# Nanobody mutations at the surface of a DUF4258 domain

The nanobody covers a patch of a bacterial DUF4258 domain-containing protein where a short strand runs into a helix, presenting hydrophobic side chains bordered by charged and polar ones.

Target sequence: MSDKAEPLHTIRALIEQKRYRIRIHAVQHMIKEGFTEDDIVSVMQSGRILENYHEEARCLILGYVTTAASSPTPLHVLCDHSNKDAVDIVTPYIPQKPWWRTETKRGRIQ

Starting nanobody: QVQLQESGGGLVQAGGSLRLSCAASGRTDSTIAMGWFRQAPGKEREFVATVILEDNNPVYADFVKGRFTLSRDNAKNMVYLQMNSLKPEDTAVYYCGALRIPDDEYLRGLKWYWGQGTQVTVSS

Co-folded model of the target and the binder:
Amino acid sequence: MSDKAEPLHTIRALIEQKRYRIRIHAVQHMIKEGFTEDDIVSVMQSGRILENYHEEARCLILGYVTTAASSPTPLHVLCDHSNKDAVDIVTPYIPQKPWWRTETKRGRIQ
Amino acid sequence: QVQLQESGGGLVQAGGSLRLSCAASGRTDSTIAMGWFRQAPGKEREFVATVILEDNNPVYADFVKGRFTLSRDNAKNMVYLQMNSLKPEDTAVYYCGALRIPDDEYLRGLKWYWGQGTQVTVSS
């Protein structure tokens, strides 16, 4: 049986202990796009890995959050888990065209 | 704690200009962003313009479309919003906000602090 460490389990353990850092670039997205730190934490706790970048110790996590419009809104969170003491929230964002055709399918690179 | 005082609001005709000012005092250390939000009656507070103090690169809401300019005076802990080509739909209470982190080693637990707001009314 292949025994590969599931990074999501490690990431969630750190999140539960409040061992995470929100990078400055992430703050710009939060302000402009209207989602909160609690939204990011919710995605990290309950979302799933959409893309895993093994060599950089990064992964893109997909979850859904509730906005003022009350419809679930997809939220992507790029995180860096190379530091065993804390996970970095690198880039959270609401997936949009043209980069994403849907919240799970990439669009054309421009 | 941080205290924010807005000024510069008022009544102006459509097409006119106003300059809003925000003075920050008190606990101003650990502030990572400052900017402006607005709230019209019966609507949610919405983002207008902010700047991350470290990178000094303002970001604007799409509806601004180049009409507003955010600037800073770091020596005085002041943030300004120059509002040009004002429209009746810009009528709102404008709030200065400061985003601070708690006193710890992690960039987490971010909290917004708000001023009392300044009324901007644009007549047609």
């Amino acid at each position: 049986m292949s025994d590969k460490a599931e990074p999501l389990h490690t990431i969630r353990a750190l999140i539960e202990q409040k061992r995470y850092r929100i990078r400055i670039h992430a703050v710009q997205h939060m302000i402009k796009e209207g989602f909160t730190e609690d939204d990011i934490v919710s995605v990290m706790q309950s979302g799933r890995i959409l893309e895993n970048y093994h060599e950089e110790a990064r992964c893109l996590i997909l979850g859904y959050v509730t906005t003022a419009a009350s419809s679930p809104t997809p939220l992507h969170v790029l995180c860096d888990h190379s530091n065993k003491d804390a996970v970095d929230i690198v880039t959270p964002y609401i997936p949009q065209k043209p980069w994403w055709r849907t919240e799970t399918k990439r669009g054309r690179i421009q | 704690q941080v205290q924010l005082q807005e000024s510069g609001g008022g009544l102006v005709q459509a097409g006119g200009s106003l300059r809003l000012s925000c003075a920050a005092s008190g606990r101003t250390d650990s502030t990572i962003a400052m900017g402006w939000f607005r709230q019209a009656p019966g609507k949610e507070r919405e983002f207008v313009a902010t700047v991350i103090l470290e990178d000094n690169n303002p970001v604007y809401a799409d509806f601004v479309k180049g009409r507003f300019t955010l600037s800073r005076d770091n020596a005085k802990n002041m943030v300004y919003l120059q509002m040009n080509s004002l429209k009746p739909e810009d009528t709102a209470v404008y709030y200065c906000g400061a985003l601070r982190i708690p006193d710890d080693e992690y960039l987490r637990g971010l909290k917004w602090y708000w001023g009392q707001g300044t009324q901007v009314t644009v007549s047609s």

All structures and binding effects described here come from computational prediction, and none has been measured. Residues are numbered sequentially along each chain, without an antibody numbering scheme.

At the start, the nanobody's CDR3 lies along the target strand, Tyr20 to Ile22, and hydrogen-bonds to target Glu37. CDR2 and neighbouring residues cover the target helix from Ile24 to Lys32. Every mutation is in the nanobody, and each variant is built from and compared with the reference, the best design up to that point.

## Variant 1: Ile52→Val/Leu99→His/Tyr106→Val

Ile52 in CDR2 rests on target Ile24, Val27 and Gln28. In CDR3, Leu99 grazes target Val27 and Ile31, and Tyr106 lies against target Arg21 and Ala86. Predicted binding is much weaker, and the complex cannot be placed reliably. Two side chains shrink and a third turns polar, so lost hydrophobic contact is plausible, but their effects cannot be separated.

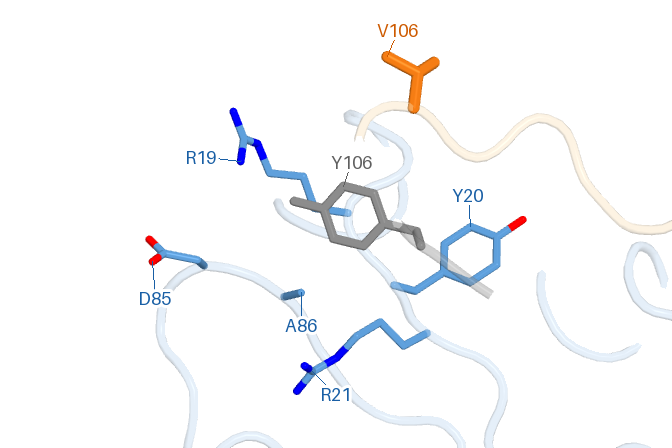
Tyr106→Val, laid onto the reference pose near target Arg21 and Ala86, with the old side chain gray, the new one orange and target residues blue. These views use one predicted model apiece and draw its polar contacts as dashes; some don't hold up in repeat predictions, and the text doesn't count them.

## Variant 2: Tyr106→Leu/Arg108→Lys

Tyr106 is paired here with Arg108 of CDR3, which lies against target Lys18 and Tyr20 and hydrogen-bonds to the Lys18 backbone. The variant has weaker predicted binding and no dependable pose. Lysine keeps the charge but lacks arginine's flat, hydrogen-bonding guanidinium group, though removing the tyrosine could equally be responsible.

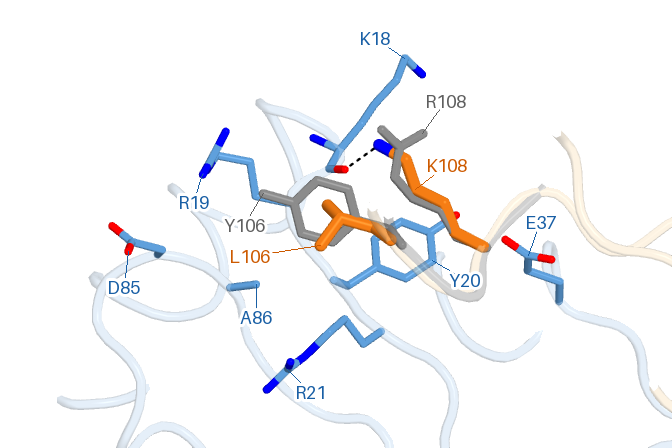
Tyr106→Leu/Arg108→Lys near target Lys18, Tyr20, Arg21 and Ala86.

## Variant 3: Asp55→Asn/Arg100→Val/Pro102→Glu

Asp55 in CDR2 hydrogen-bonds to target Gln28, while Arg100 and Pro102 in CDR3 have no persistent target contact. Predicted binding is stronger, and this variant becomes the reference. Asn55 gives up the hydrogen bond and only brushes target Ile24, and the other two positions remain off the interface. These contacts do not explain the gain, which cannot be assigned to one mutation.

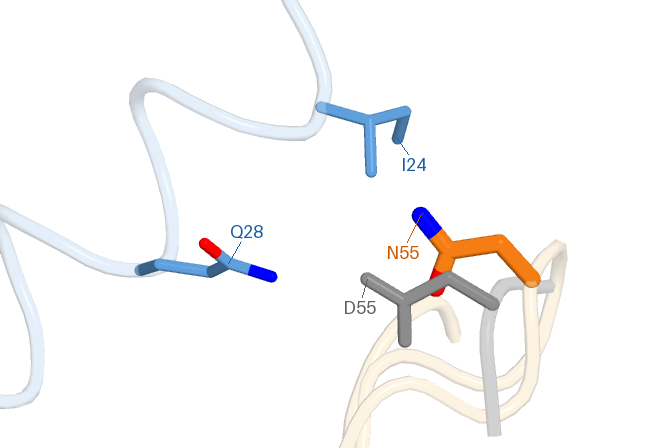
Asp55→Asn beside target Ile24 and Gln28.

## Variant 4: Tyr106→Thr

In the new reference, Tyr106 hydrogen-bonds to target Arg19 and lies across Arg19, Tyr20, Arg21 and Ala86. Replacing it makes predicted binding much weaker. Threonine just reaches target Tyr20, Arg21 and Ile22. Nanobody Leu107 gains contact with target Ile22 and Arg23, while Ile52 loses target Val27. In this background, the small side chain apparently cannot make up for the ring's broad contact.

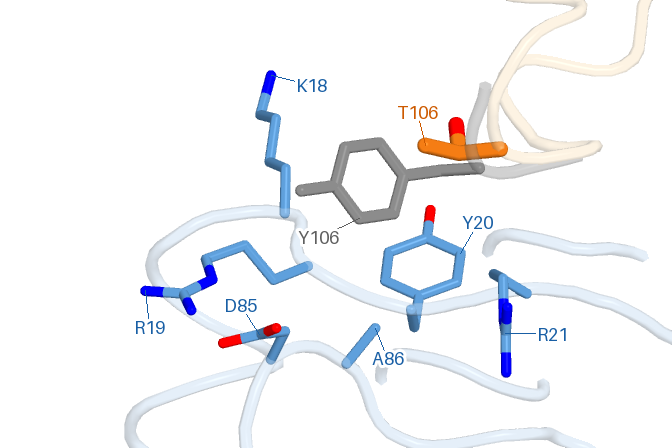
Tyr106→Thr among target Arg19, Tyr20, Arg21 and Ala86.

## Variant 5: Leu53→Trp/Asn56→Gly/Tyr106→Thr

The same tyrosine is replaced along with two CDR2 residues that make no lasting target contact. The result is much weaker predicted binding. Trp53 and Gly56 stay off the target, and Thr106 only skims the strand. Given variant 4, the threonine could account for the loss by itself.

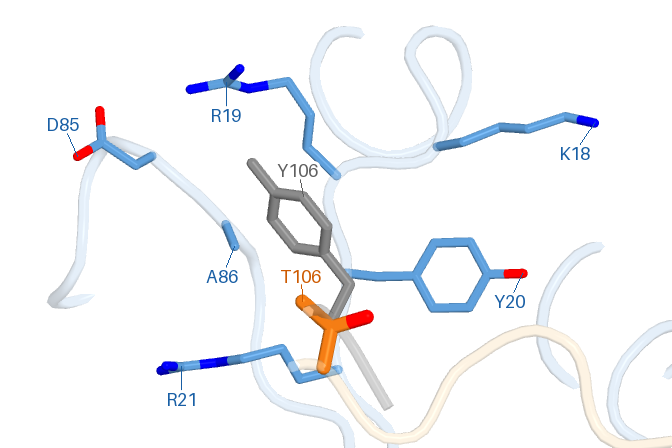
Tyr106→Thr near target Arg19, Tyr20 and Arg21.

## Variant 6: Thr31→Ile/Ile52→Met/Tyr106→Thr

Nanobody Thr31 in CDR1 has no stable target contact, Ile52 sits on the target helix, and Tyr106 covers the strand. Predicted binding is far weaker, with no reliable pose. Because Tyr106→Thr is already costly in this reference, little can be concluded about the other two mutations.

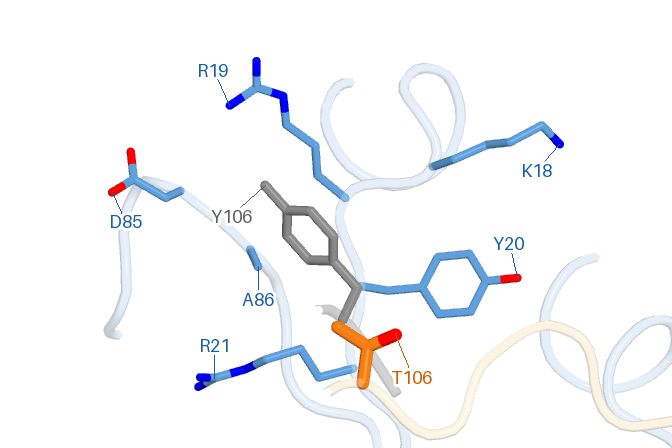
Tyr106→Thr beside target Arg19, Arg21 and Ala86.

## Variant 7: Pro58→Leu

Pro58 in CDR2 makes no consistent contact with the target. With leucine, predicted binding is stronger, and the mutation is carried forward. Leu58 also stays off the target, but its neighbour Asn57 gains a hydrogen bond to target Gln28, while Ile52 loses target Val27. Releasing proline's backbone constraint may let the loop settle differently against the helix.

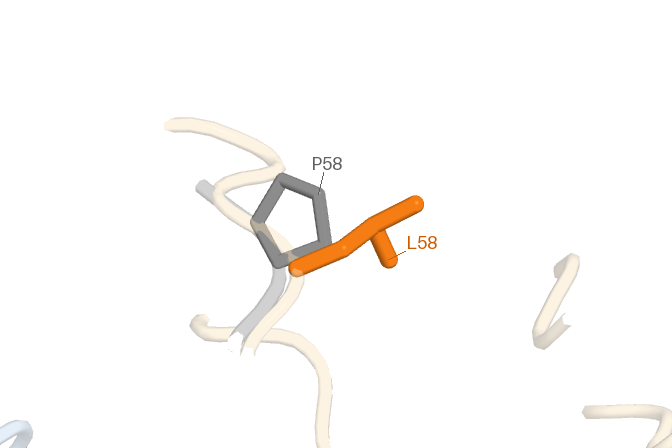
Pro58→Leu, with no target residue near enough to be drawn.

## Variant 8: Tyr106→Thr

With Leu58 in place, Tyr106 rests on target Arg19 and Ala86. The substitution gives much weaker predicted binding. Threonine makes only glancing contact with target Tyr20 and Arg21, which suggests that here too nothing compensates for the missing ring.

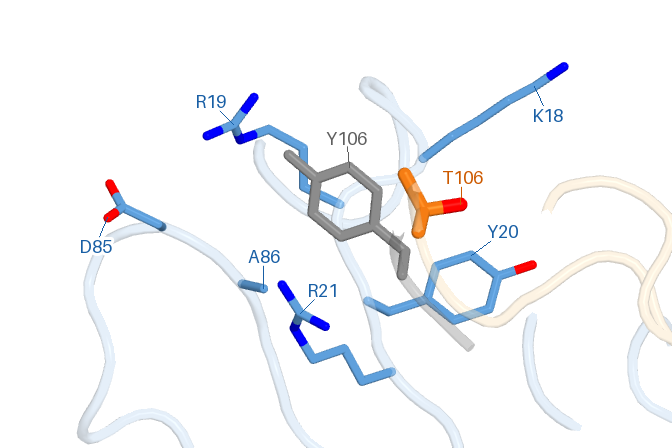
Tyr106→Thr near target Arg19, Tyr20, Arg21 and Ala86.

## Variant 9: Ile101→Ser

Ile101 lies in CDR3 without a sustained target contact. Serine makes predicted binding stronger and joins the reference. It does not engage the target itself, but nanobody Leu107 now lies against target Ile22 and Ile24, and Tyr60 gains a backbone hydrogen bond to target Lys32. Tyr106 loses target Arg19. The benefit is probably indirect, perhaps through a change in how CDR3 sits.

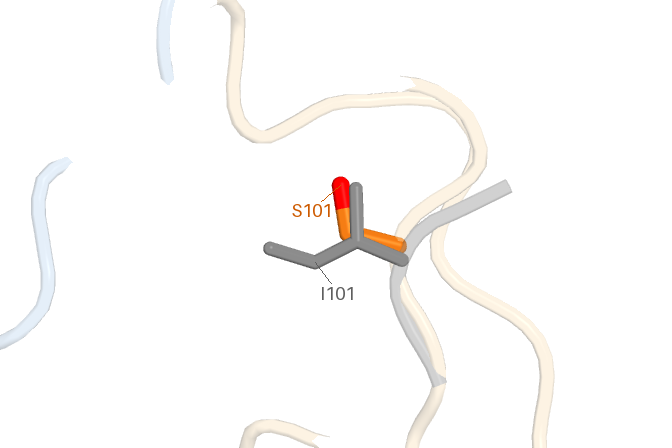
Ile101→Ser, with no target residue within drawing distance.

## Variant 10: Ile52→Val/Glu54→Tyr/Leu110→Ile

In CDR2, Ile52 contacts target Ile24 and Gln28, and Glu54 contacts Ile24. Leu110 in CDR3 sits against target Ile22 and Met30, with its backbone hydrogen-bonded to Glu37. Together the mutations leave predicted binding much weaker. Ile110 keeps the leucine's contacts, but Val52 retains only target Ile24, which Tyr54 scarcely reaches. Tyr60 loses its bond to target Lys32, while Leu99 gains target Ile31. Thinner coverage of the helix is a possible cause, although no mutation is isolated.

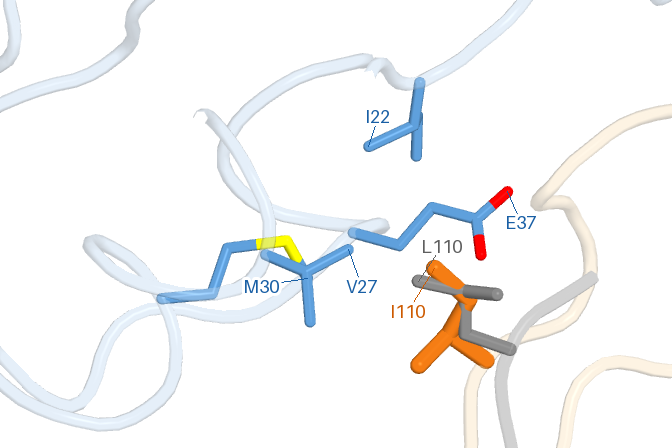
Leu110→Ile among target Ile22, Val27, Met30 and Glu37.

## Variant 11: Leu99→Trp

Leu99 lightly touches target Val27 and Ile31. With tryptophan there, predicted binding becomes much weaker. The ring presses against target Val27, Met30 and Ile31, but nanobody Leu110 loses Met30. The larger side chain seems to gain its contacts by crowding a neighbour.

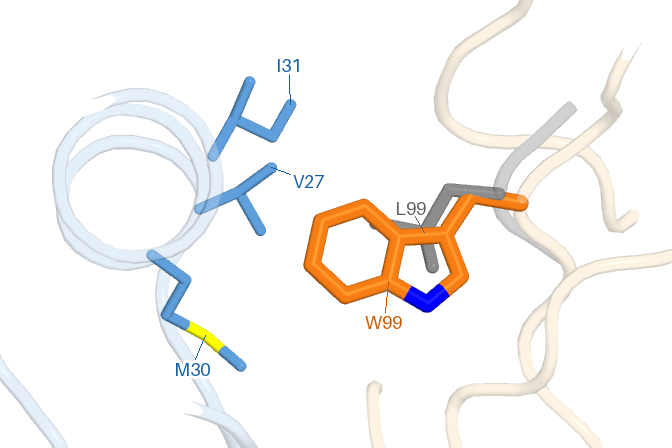
Leu99→Trp against target Val27, Met30 and Ile31.

## Variant 12: Leu110→Lys

Leu110 covers target Ile22 and Met30, and its backbone bonds to Glu37. Predicted binding is much weaker with lysine. The new residue contacts target Ile22 and Val27 but loses both Met30 and the Glu37 bond. Nanobody Leu107 loses target Ile24 and its backbone pairing with Ile22, and nanobody Ile32 leaves target Val27, although Tyr106 regains Arg19. A charge in this hydrophobic spot probably unseats the loop, despite the nearby glutamate.

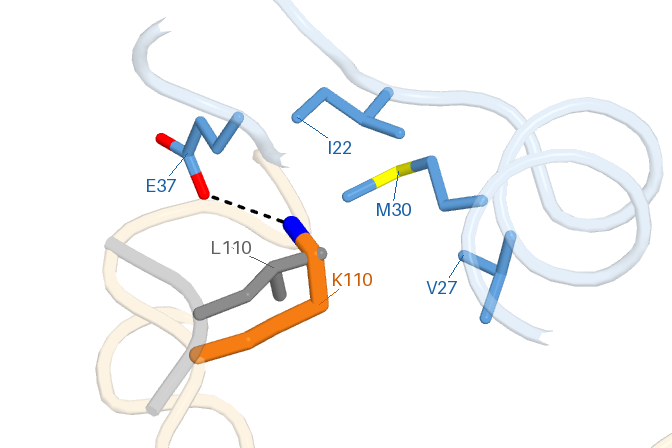
Leu110→Lys near target Ile22, Val27, Met30 and Glu37.

## Variant 13: Leu99→Ser

This mutation puts a small polar residue where leucine grazes target Val27 and Ile31. It yields much weaker predicted binding. Ser99 has no persistent target contact, and Leu110 loses target Ile22. Taken with the tryptophan result, this suggests that Leu99 fills a space of limited size and helps position Leu110.

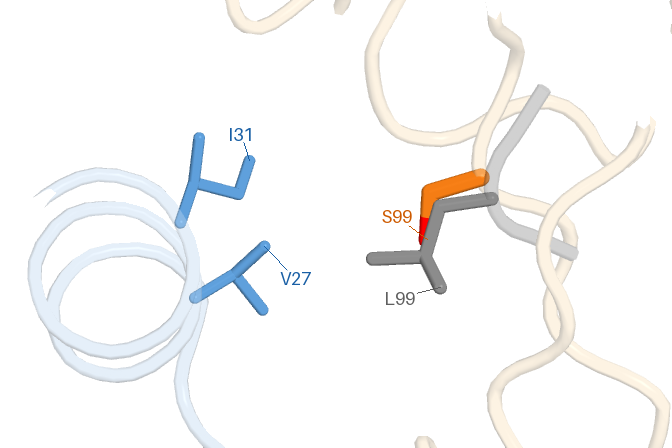
Leu99→Ser beside target Val27 and Ile31.

## Variant 14: Leu107→Trp/Leu110→Lys

Leu107 pairs its backbone with target Ile22 and rests on Ile22 and Ile24, while Leu110 contacts target Ile22, Met30 and Glu37. Predicted binding is far weaker, and the pose is uncertain. The lysine is damaging alone, so the tryptophan's contribution is unknown.

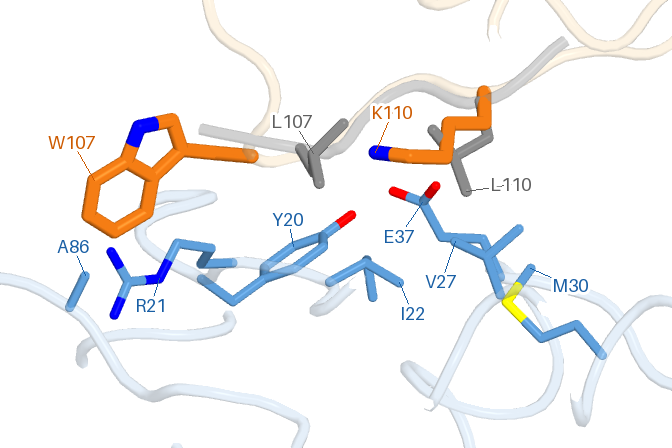
Leu107→Trp/Leu110→Lys near target Arg21, Ile22, Met30 and Glu37.

## Variant 15: Asp29→Phe/Tyr106→Thr

Asp29 in CDR1 has no lasting target contact, and Tyr106 now rests only on target Arg21. Predicted binding is stronger, and both mutations enter the reference. Phe29 stays off the target. Thr106 keeps the Arg21 contact and takes over from Leu107 the backbone pairing with target Ile22. Leu99 gains target Ile31, while nanobody Ile32 loses target Val27 and Tyr60 loses its bond to target Lys32.

Threonine suits extended backbones and may favor this shifted pairing, and the tyrosine had less contact to give up than before. Yet the same substitution was costly in earlier references, and whether Phe29, the previously acquired Ser101 or both make the difference is unresolved.

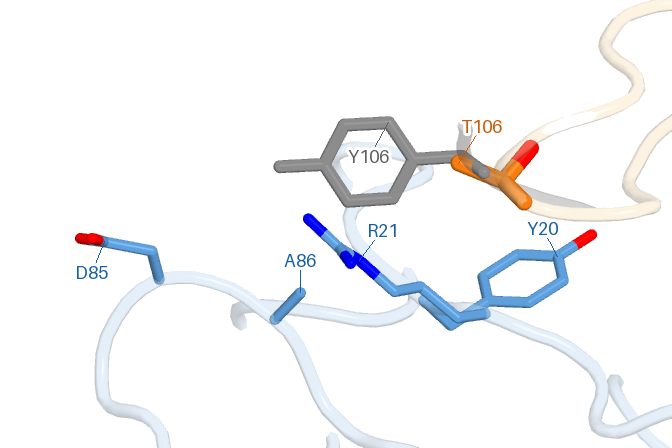
Tyr106→Thr beside target Tyr20, Arg21 and Ala86.

## Variant 16: Ile52→Met

Ile52 contacts target Ile24 and Gln28. Methionine leaves predicted binding about the same, and the reference stands. The longer side chain also reaches target Val27 and Ile31, but nanobody Asn57 loses its hydrogen bond to Gln28. The two effects may cancel.

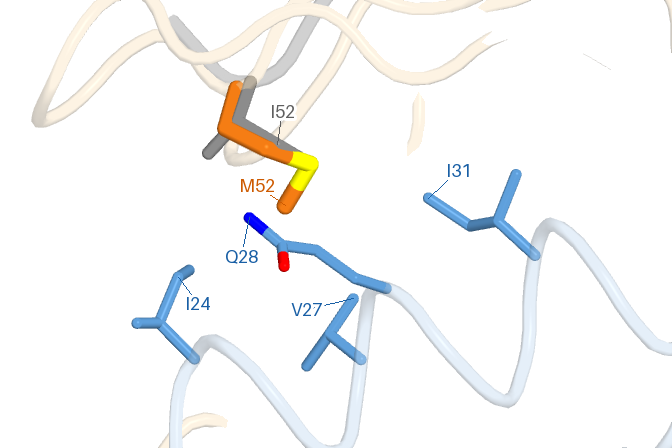
Ile52→Met against target Ile24, Val27, Gln28 and Ile31.

## Variant 17: Ile52→Met/Asp104→Pro

The same mutation over target Ile24 and Gln28 is combined with one at Asp104, a CDR3 residue without stable target contact. Predicted binding is essentially unchanged, and neither is kept. Met52 again spreads across the helix, while Pro104 remains off the target and has no evident effect.

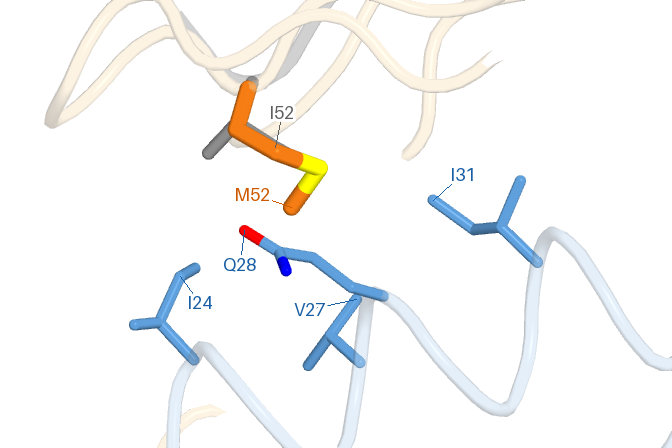
Ile52→Met near target Ile24, Val27, Gln28 and Ile31.

## The final design

Variant 15 is the best overall, with a confidently modelled interface and much stronger predicted binding than the starting nanobody. It carries Asp29→Phe/Asp55→Asn/Pro58→Leu/Arg100→Val/Ile101→Ser/Pro102→Glu/Tyr106→Thr.

Final sequence: QVQLQESGGGLVQAGGSLRLSCAASGRTFSTIAMGWFRQAPGKEREFVATVILENNNLVYADFVKGRFTLSRDNAKNMVYLQMNSLKPEDTAVYYCGALVSEDDETLRGLKWYWGQGTQVTVSS

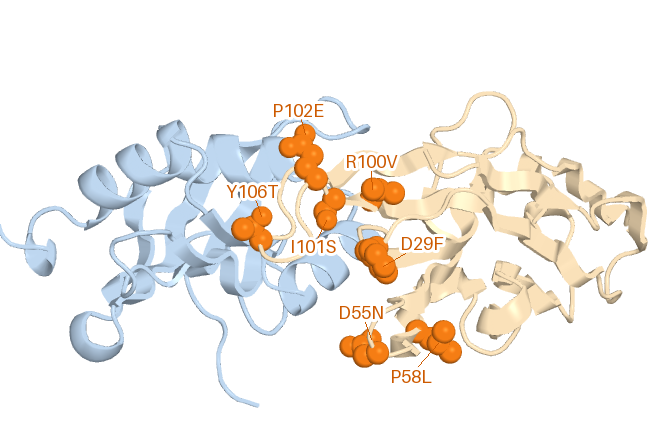
The whole final complex, with the target pale blue, the nanobody pale orange and side chains that differ from the start as orange spheres.

## What the predictions favor

On the target strand, the predictions favor a CDR3 that pairs backbone to backbone with Ile22 and supplies leucine-like side chains: Leu107 against target Ile22 and Ile24, and Leu110 against Met30. Nanobody Arg108 hydrogen-bonds to the backbone of target Lys18 and Tyr20, and the backbone of Gly109 and Leu110 engages target Glu37. Position 106 depends on context, with threonine favored over tyrosine only in the background containing Phe29 and Ser101.

On the helix, the favored design surrounds target Ile31 with nanobody Phe47, Thr50, Leu99 and Trp112, and covers target Ile24 with a sizeable hydrophobic residue at 52, either isoleucine or methionine. Polar partners line the edge: Asn57 hydrogen-bonds to target Gln28, and Asp62 forms a salt bridge with target Lys32.

The predictions argue against lysine at 110 and against either a bulky or a small polar residue at 99. Added contact does not by itself strengthen predicted binding, whereas mutations at loop positions off the interface, such as 58 and 101, can do so, probably by adjusting how the contacting residues sit.